# Substitutions in a minibinder against a histidine phosphatase family protein

Target, a histidine phosphatase family protein from Actinomycetota (possibly one domain of it): MLHVIRHGRTEANAAGLLLGHLDPELDDVGKRQALAVARAVGPVDRVISSPLLRTRRTAEAFTVRDGSHVEVDERWIEMDYGEFDGRALAEVSRETWEAWRADLDWAPPGGESHRALGLRVRAALKTCSRNRARVSSWWLHTYHPSRRPWPGP

Starting minibinder, 91 residues: MERLRIEVRGRTIRIELRRDGDVIIVEVFDEDAPPADDDRRVSVEIKVDNVTVADVSAAIRRGVELQAAWDGGDPPVELPDLTDEIRRFLQ

Backbone model:
């Protein structure tokens, strides 16, 4: 079984900001979340993280329990939001989100498209599935095309 | 895709079941979470090779238990019988 777990909270998440490749640390709540989830998951064969601080710090909670190390896989990194990175979620219009979801090839200026994200994440998943190993991975919210608006209405 | 809602310890939990190629994805959301925490989800993936109702049920339980742990809750979590909903999804 592969567990896909979101990183712990950062101050930027608490402030309602859109986060891509901006690299804030976990806040105190995020550190507690990471420890709680690591305890609940229990022993795992592998811990894989994106290169971002928030995901690596969350993944480290798993290694404290069993002495394993965090593997980093760049393909699991959050979407590059380009010029949208760090914007308040409330400042991105519903029309912008809907247009963005309707066109898999559209990308924010300086960022990446949903199609590009999907291809690299799918490739990373195939690697995990081939080993029959129990794989735990950490990354920022994996963006899949969703029928729900972001953030949910 | 199959979308389910259950009540767990007074919270509304939404469960989304979908297939992506050879993988079944179970995503768990806390609908009562504050807006600043609306990204608190747990995904559990099942490799598809003769997947049973029991396999999907175990993944749902795991996802709900991990979501409860994220919110500081204690396992075990009592879940309703979702057999018919899971069968509908697997057809």
């Amino acid at each position: 079984m592969l567990h896909v777990i979101r990183h712990g909270r950062t101050e930027a998440n608490a402030a309602g900001l859109l986060l891509g490749h901006l690299d804030p640390e976990l806040d105190d709540v995020g550190k507690r979340q990471a420890l709680a989830v690591a305890r609940a998951v229990g022993p795992v064969d592998r811990v894989i993280s994106s290169p971002l601080l928030r995901t690596r710090r969350t993944a480290e909670a798993f290694t404290v329990r069993d002495g394993s190390h965090v593997e980093v896989d760049e393909r699991w990194i959050e979407m590059d939001y380009g010029e949208f990175d760090g914007r308040a979620l409330a400042e991105v219009s519903r029309e912008t989100w809907e247009a963005w979801r309707a066109d898999l090839d559209w990308a924010p200026p300086g960022g990446e498209s949903h199609r590009a994200l999907g291809l690299r994440v799918r490739a990373a998943l195939k690697t995990c599935s081939r080993n029959r190993a129990r794989v735990s991975s950490w990354w920022l919210h994996t963006y899949h095309p969703s029928r729900r608006p972001w953030p949910g209405p | 895709m199959e979308r389910l809602r259950i009540e767990v310890r007074g919270r509304t939990i939404r469960i989304e079941l979908r297939r992506d190629g050879d993988v079944i994805i179970v995503e768990v959301f806390d609908e009562d979470a504050p807006p600043a925490d609306d990204d608190r989800r747990v995904s559990v993936e099942i490799k598809v090779d003769n997947v049973t109702v029991a396999d999907v049920s175990a993944a749902i339980r795991r996802g709900v238990e991990l979501q409860a742990a994220w919110d500081g809750g204690d396992p075990p979590v009592e879940l309703p019988d979702l057999t018919d909903e899971i069968r509908r999804f697997l057809q």

The site centered on the target strand running from L2 to I5. The binder's fourth strand paired with it through backbone hydrogen bonds, S43 to target V4 and E45 to target L2. From the binder's first helix, R62, L66 and W70 reached a patch including target H3, Q33, V37, A40 and V41, while binder loop residue D39 formed a salt bridge with target R6.

All structures and binding effects described here were computed rather than measured.

## Round 1: D to A at position 20, D to Y at position 38

With these two substitutions, the target was predicted to find the binder an essentially unchanged partner. Position 20, on the second strand, lost a marginal contact with target R122, and the new loop tyrosine only grazed target H144. The pose shifted, and binder D39 stopped packing against target R6. The starting design remained the current lead.

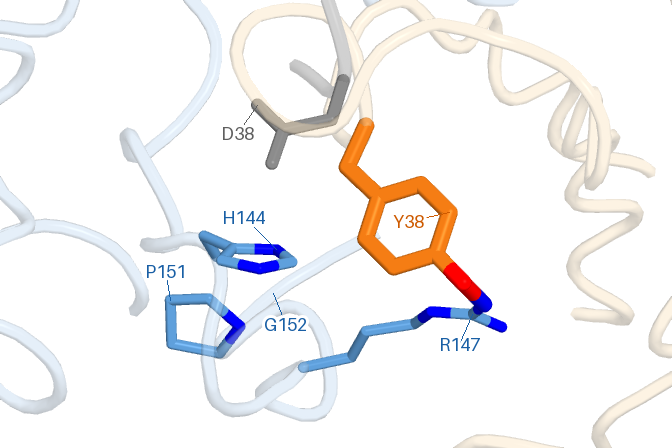
D to Y at position 38, with the old side chain in gray, the new one in orange, and target H144, R147, P151 and G152 in blue. These views use one predicted model apiece and draw its polar contacts as dashes; the text counts only contacts that most of the models share.

## Round 2: A to V at position 36

This substitution appeared to have no real effect on predicted binding and was not kept. Alanine in this loop had brushed target N13 and A14. In a shifted pose, valine brushed N13 and G16, finding little to pack against.

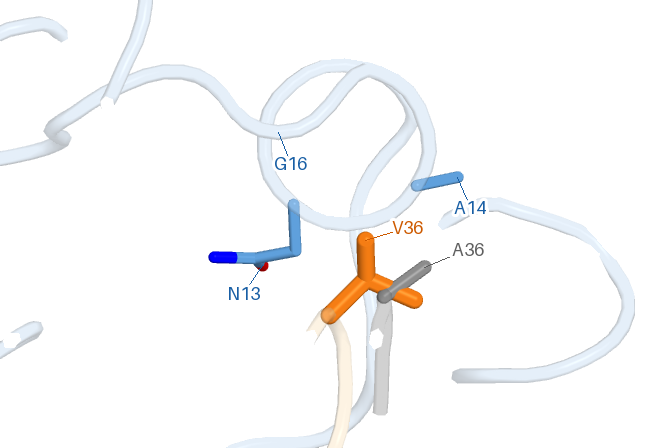
A to V at position 36, with target N13, A14 and G16.

## Round 3: E to I at position 45

For the binder carrying I45, the modelled association was favored over the current lead. Isoleucine kept the backbone hydrogen bond to target L2 and extended the packing from L2 alone to target V4 and L125. A nonpolar, β-branched residue probably suited both the strand and this hydrophobic surface better than a carboxylate did.

As the pose shifted, binder D20 packed against target R122. Target R6 lost its packing with binder D39 but gained a salt bridge to D38 and a backbone hydrogen bond to R41. I45 was carried forward.

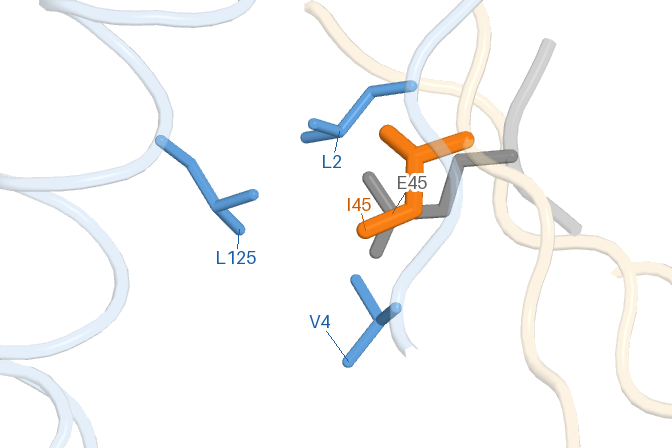
E to I at position 45, with target L2, V4 and L125.

## Round 4: V to L at position 44, W to Y at position 70

Versus the current lead, this pair was predicted to bind better. On the pairing strand, the longer leucine reached target H3 as well as M1. On the helix, tyrosine kept tryptophan's packing against target Q33 and V37, but traded packing on R6 and G8 for a hydrogen bond to the R6 backbone. The pose moved, and binder L66 lost contact with target H3. Either substitution could have supplied the gain, and both were kept.

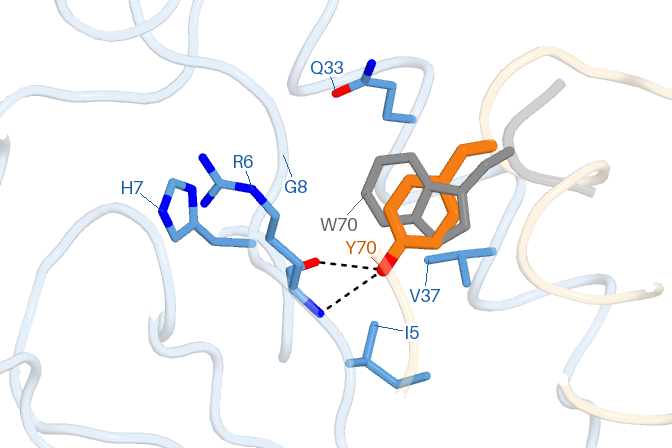
W to Y at position 70, with target I5, R6, H7, G8, Q33 and V37.

## Round 5: A to V at position 69, D to L at position 71

Once these helix substitutions were built in, the target was expected to find the binder a looser partner. V69 settled against target A36 and A40, which alanine had only skimmed, while L71 lost aspartate's faint contact with target Q33. Binder Y70 gained packing on target I5, but the D38 salt bridge to target R6 disappeared, as did the packing of D20 on target R122 and I46 on target M1. Those losses may have outweighed the added nonpolar contact. Neither substitution was kept.

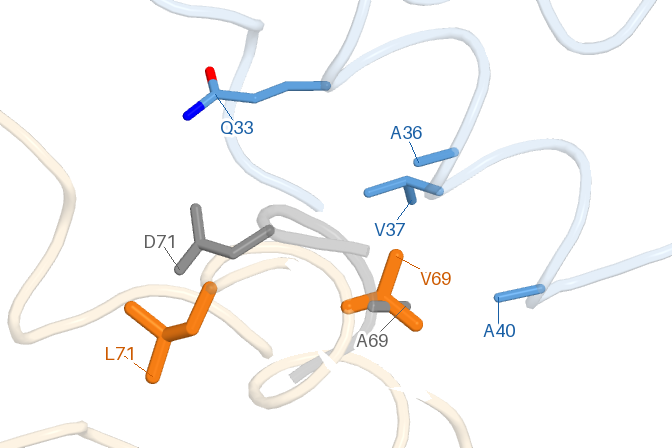
A to V at position 69 and D to L at position 71, with target Q33, A36, V37 and A40.

## Round 6: L to T at position 44

Threonine here appeared to impair predicted binding severely. Leucine had packed against target M1 and H3, whereas the shorter, more polar threonine held no lasting contact. In the altered pose, binder R62 also lost its hydrogen bond to target H3 and its packing on target M1 and V41. This suggested that leucine helped seat strand and helix together, and L44 stayed.

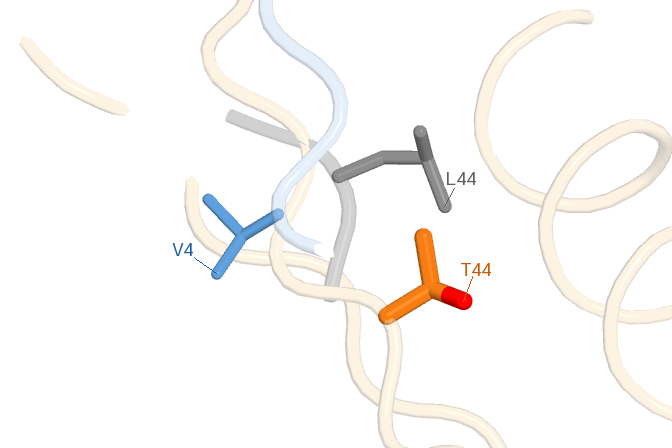
L to T at position 44, with the old binder laid onto the new pose and target V4 shown.

## Round 7: D to Y at position 20, A to E at position 69

With Y20 and E69, the computed association was strongly disfavored relative to the current lead. Position 20 gave up its salt bridge and packing with target R122, instead lying against target W150 and hydrogen bonding to its backbone. E69 packed against target A40. The pose shifted, bringing binder R18 onto target P149 and taking I46 and R62 off target M1. The lost ion pair and a charge beside a nonpolar patch were both plausible costs, and the pair was dropped.

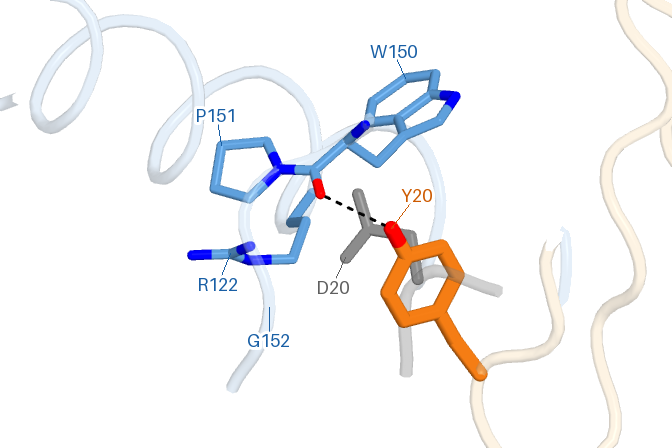
D to Y at position 20, with target R122, W150, P151 and G152.

## Round 8: A to E at position 36

Against the current lead, the E36 variant was predicted to bind about equally well. Alanine had no persistent target contact in this design, and glutamate only grazed target N13 and A14, consistent with a peripheral position. A36 was retained.

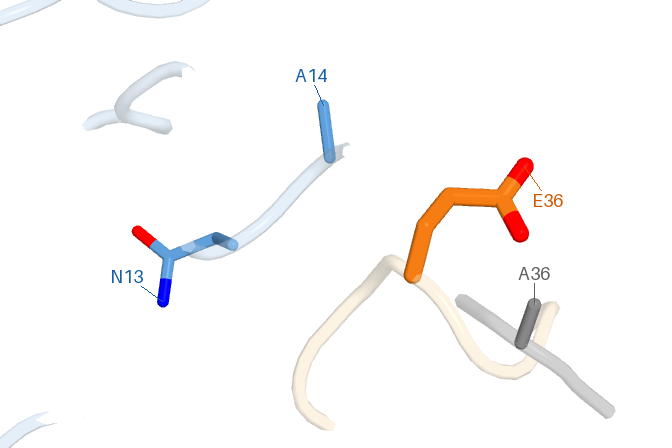
A to E at position 36, with target N13 and A14.

## Round 9: P to Y at position 35, I to V at position 45

With Y35 and V45 engineered in, the target was predicted to find the binder a tighter partner. Where proline had made no stable contact, tyrosine hydrogen bonded to target R9 and packed against R9 and A14. Valine kept the backbone pairing and packing with target L2 but no longer reached V4 or L125.

In the new pose, binder D37 gained a salt bridge and a backbone hydrogen bond to target R6, plus a hydrogen bond to target N13, while binder D38 stopped packing on R6. Better loop engagement was a likely explanation, although the substitutions were not tested separately. Both were carried forward.

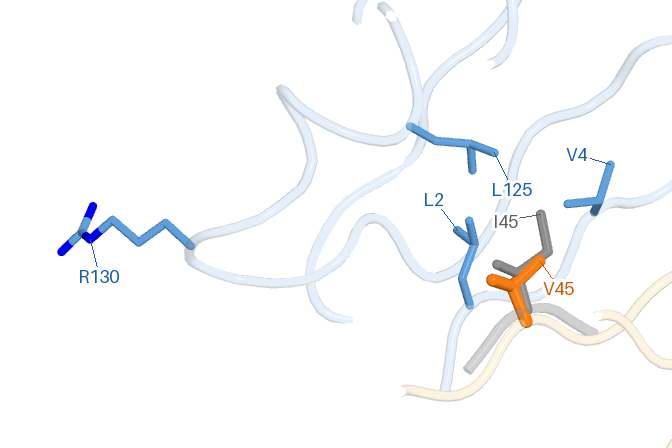
I to V at position 45, with target L2, V4, L125 and R130.

## Round 10: D to E at position 20, V to L at position 42

These substitutions appeared to impair modelled binding greatly. E20 kept the salt bridge to target R122 but lost the packing, and L42 lay against target I5 as valine had. The pose shifted, breaking the backbone bond between binder R41 and target R6 and moving Y70's hydrogen bond from the target backbone at R6 to H7. Extra side-chain length may have disturbed a close fit. Neither was kept.

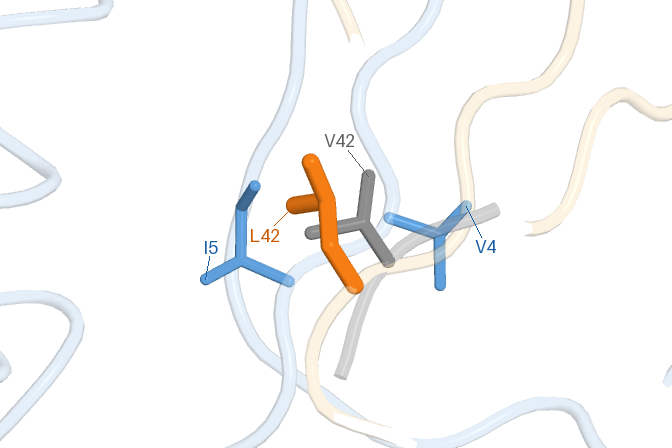
V to L at position 42, with target V4 and I5.

## Round 11: R to V at position 41

For the binder with valine at 41, the predicted association was disfavored relative to the current lead. The backbone bond to target R6 survived, so local contacts did not explain the result. Binder D37 lost its hydrogen bonds to target R6 and N13, hinting at an indirect effect on the loop without establishing the cause. R41 stayed.

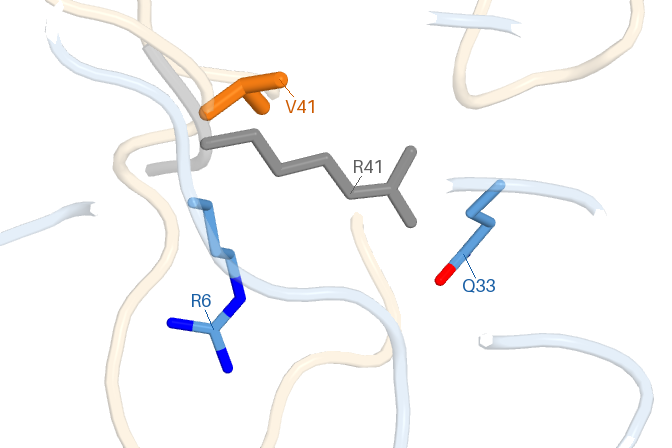
R to V at position 41, with target R6 and Q33.

## Round 12: A to V at position 68

Compared with the current lead, the V68 variant was computed to bind worse and was set aside. Neither residue held a target contact, and the only change, binder R18 packing against target H144, did not account for the decline. Valine's lower helix propensity was one possible cause.

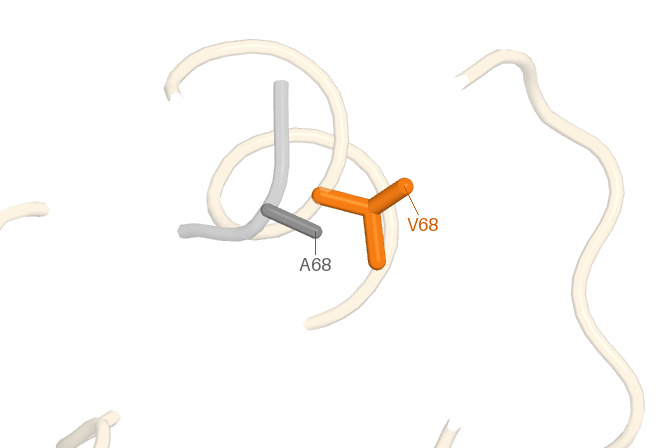
A to V at position 68, with no target residue near enough to be drawn.

## Round 13: E to D at position 16, D to P at position 37

Given D16 and P37, the target was expected to find the binder a looser partner. Position 16 had no regular target contact before or after. D37 had engaged target R6, N13 and W139, whereas proline merely brushed target L89. The shifted pose added packing between binder S43 and target V4, but losing the carboxylate probably mattered more. Both substitutions were discarded.

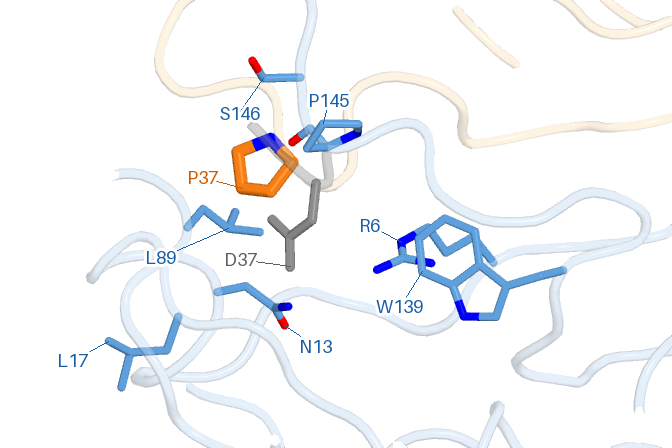
D to P at position 37, with target residues including R6, N13, L89 and W139.

## Round 14: R to P at position 40, P to N at position 76

This pair appeared to leave predicted binding about the same and was not adopted. R40 had packed against target L140 and hydrogen bonded to its backbone, while proline only grazed target R6. Position 76 stayed out of contact.

The pose shifted, and binder Y70 gained a hydrogen bond to the target H7 backbone. Binder D37 lost its hydrogen bonds to target R6 and N13, D38 lost its salt bridge, and binder R18 and R41 approached the like charges of target R147 and R6. These mostly unfavorable changes did not explain the even result.

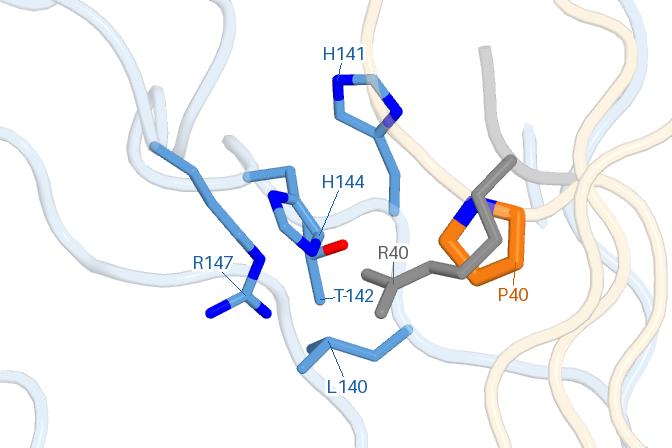
R to P at position 40, with target L140, H141, T142, H144 and R147.

## Round 15: D to P at position 37, S to T at position 43

For the binder carrying P37 and T43, the modelled association was disfavored relative to the current lead. Threonine preserved the backbone pairing with target V4 and added packing there. Proline kept a backbone hydrogen bond to target R6 but lost the salt bridge and the contacts with target N13 and W139. This again pointed toward D37, although it was never replaced alone. The lead was unchanged.

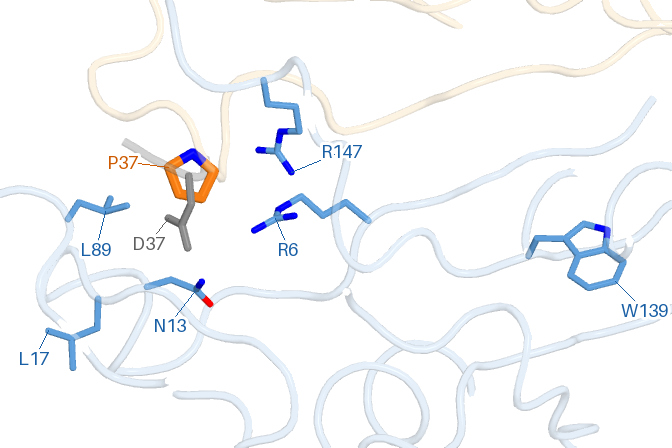
D to P at position 37, with target R6, N13, L17, L89, W139 and R147.

## Round 16: I to F at position 46, R to G at position 62

Versus the current lead, this pair was predicted to bind far worse and was rejected. The complex could not be modelled reliably, so the new contacts were unknown. I46 had packed against target M1, and R62 had hydrogen bonded to target H3 and the backbone of A40 and V41. Glycine could not supply those bonds and may have loosened the helix, while phenylalanine may have crowded the strand.

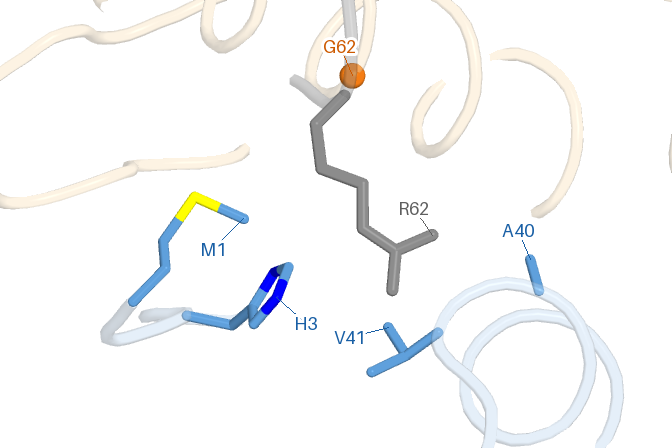
R to G at position 62, with target M1, H3, A40 and V41.

## The final design and what the target wanted

The best design came from round 9: MERLRIEVRGRTIRIELRRDGDVIIVEVFDEDAPYADDDRRVSLVIKVDNVTVADVSAAIRRGVELQAAYDGGDPPVELPDLTDEIRRFLQ

It differed from the start by P to Y at position 35, V to L at 44, E to V at 45 and W to Y at 70. It was predicted to bind far better than the start, with a confidently modelled interface.

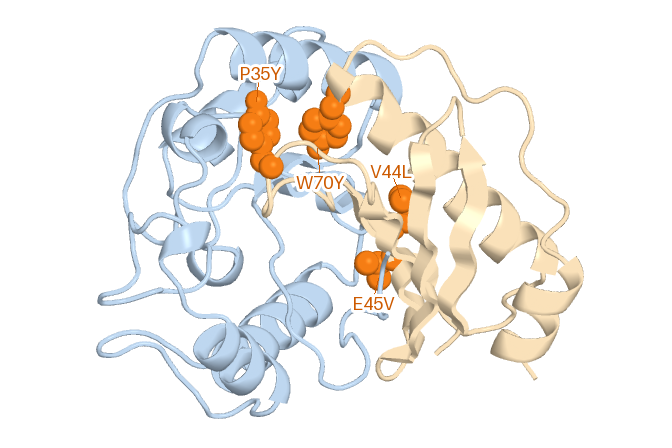
The final complex, with the target in pale blue, the binder in pale orange and side chains that differ from the start as orange spheres.

The predictions favored a binder whose backbone at positions 41, 43 and 45 paired with target R6, V4 and L2. Nonpolar side chains lined that strand: valine at 42, leucine at 44 against target M1 and H3, valine or isoleucine at 45, and isoleucine at 46. On the helix, the favored design combined R62's hydrogen bonds, L66's packing on target A40 and V41, and a Y70 that both packed and hydrogen bonded. At the edges, it placed Y35 against target R9, D37 and D38 against target R6, and D20 against target R122.

Position 36 tolerated both replacements tried. The predictions argued against a small polar residue at 44 and against valine at 41 or 68. Less certainly, because these came in pairs, they disfavored proline at 37, glycine at 62, leucine at 71, and larger side chains at 20, 42, 46 or 69.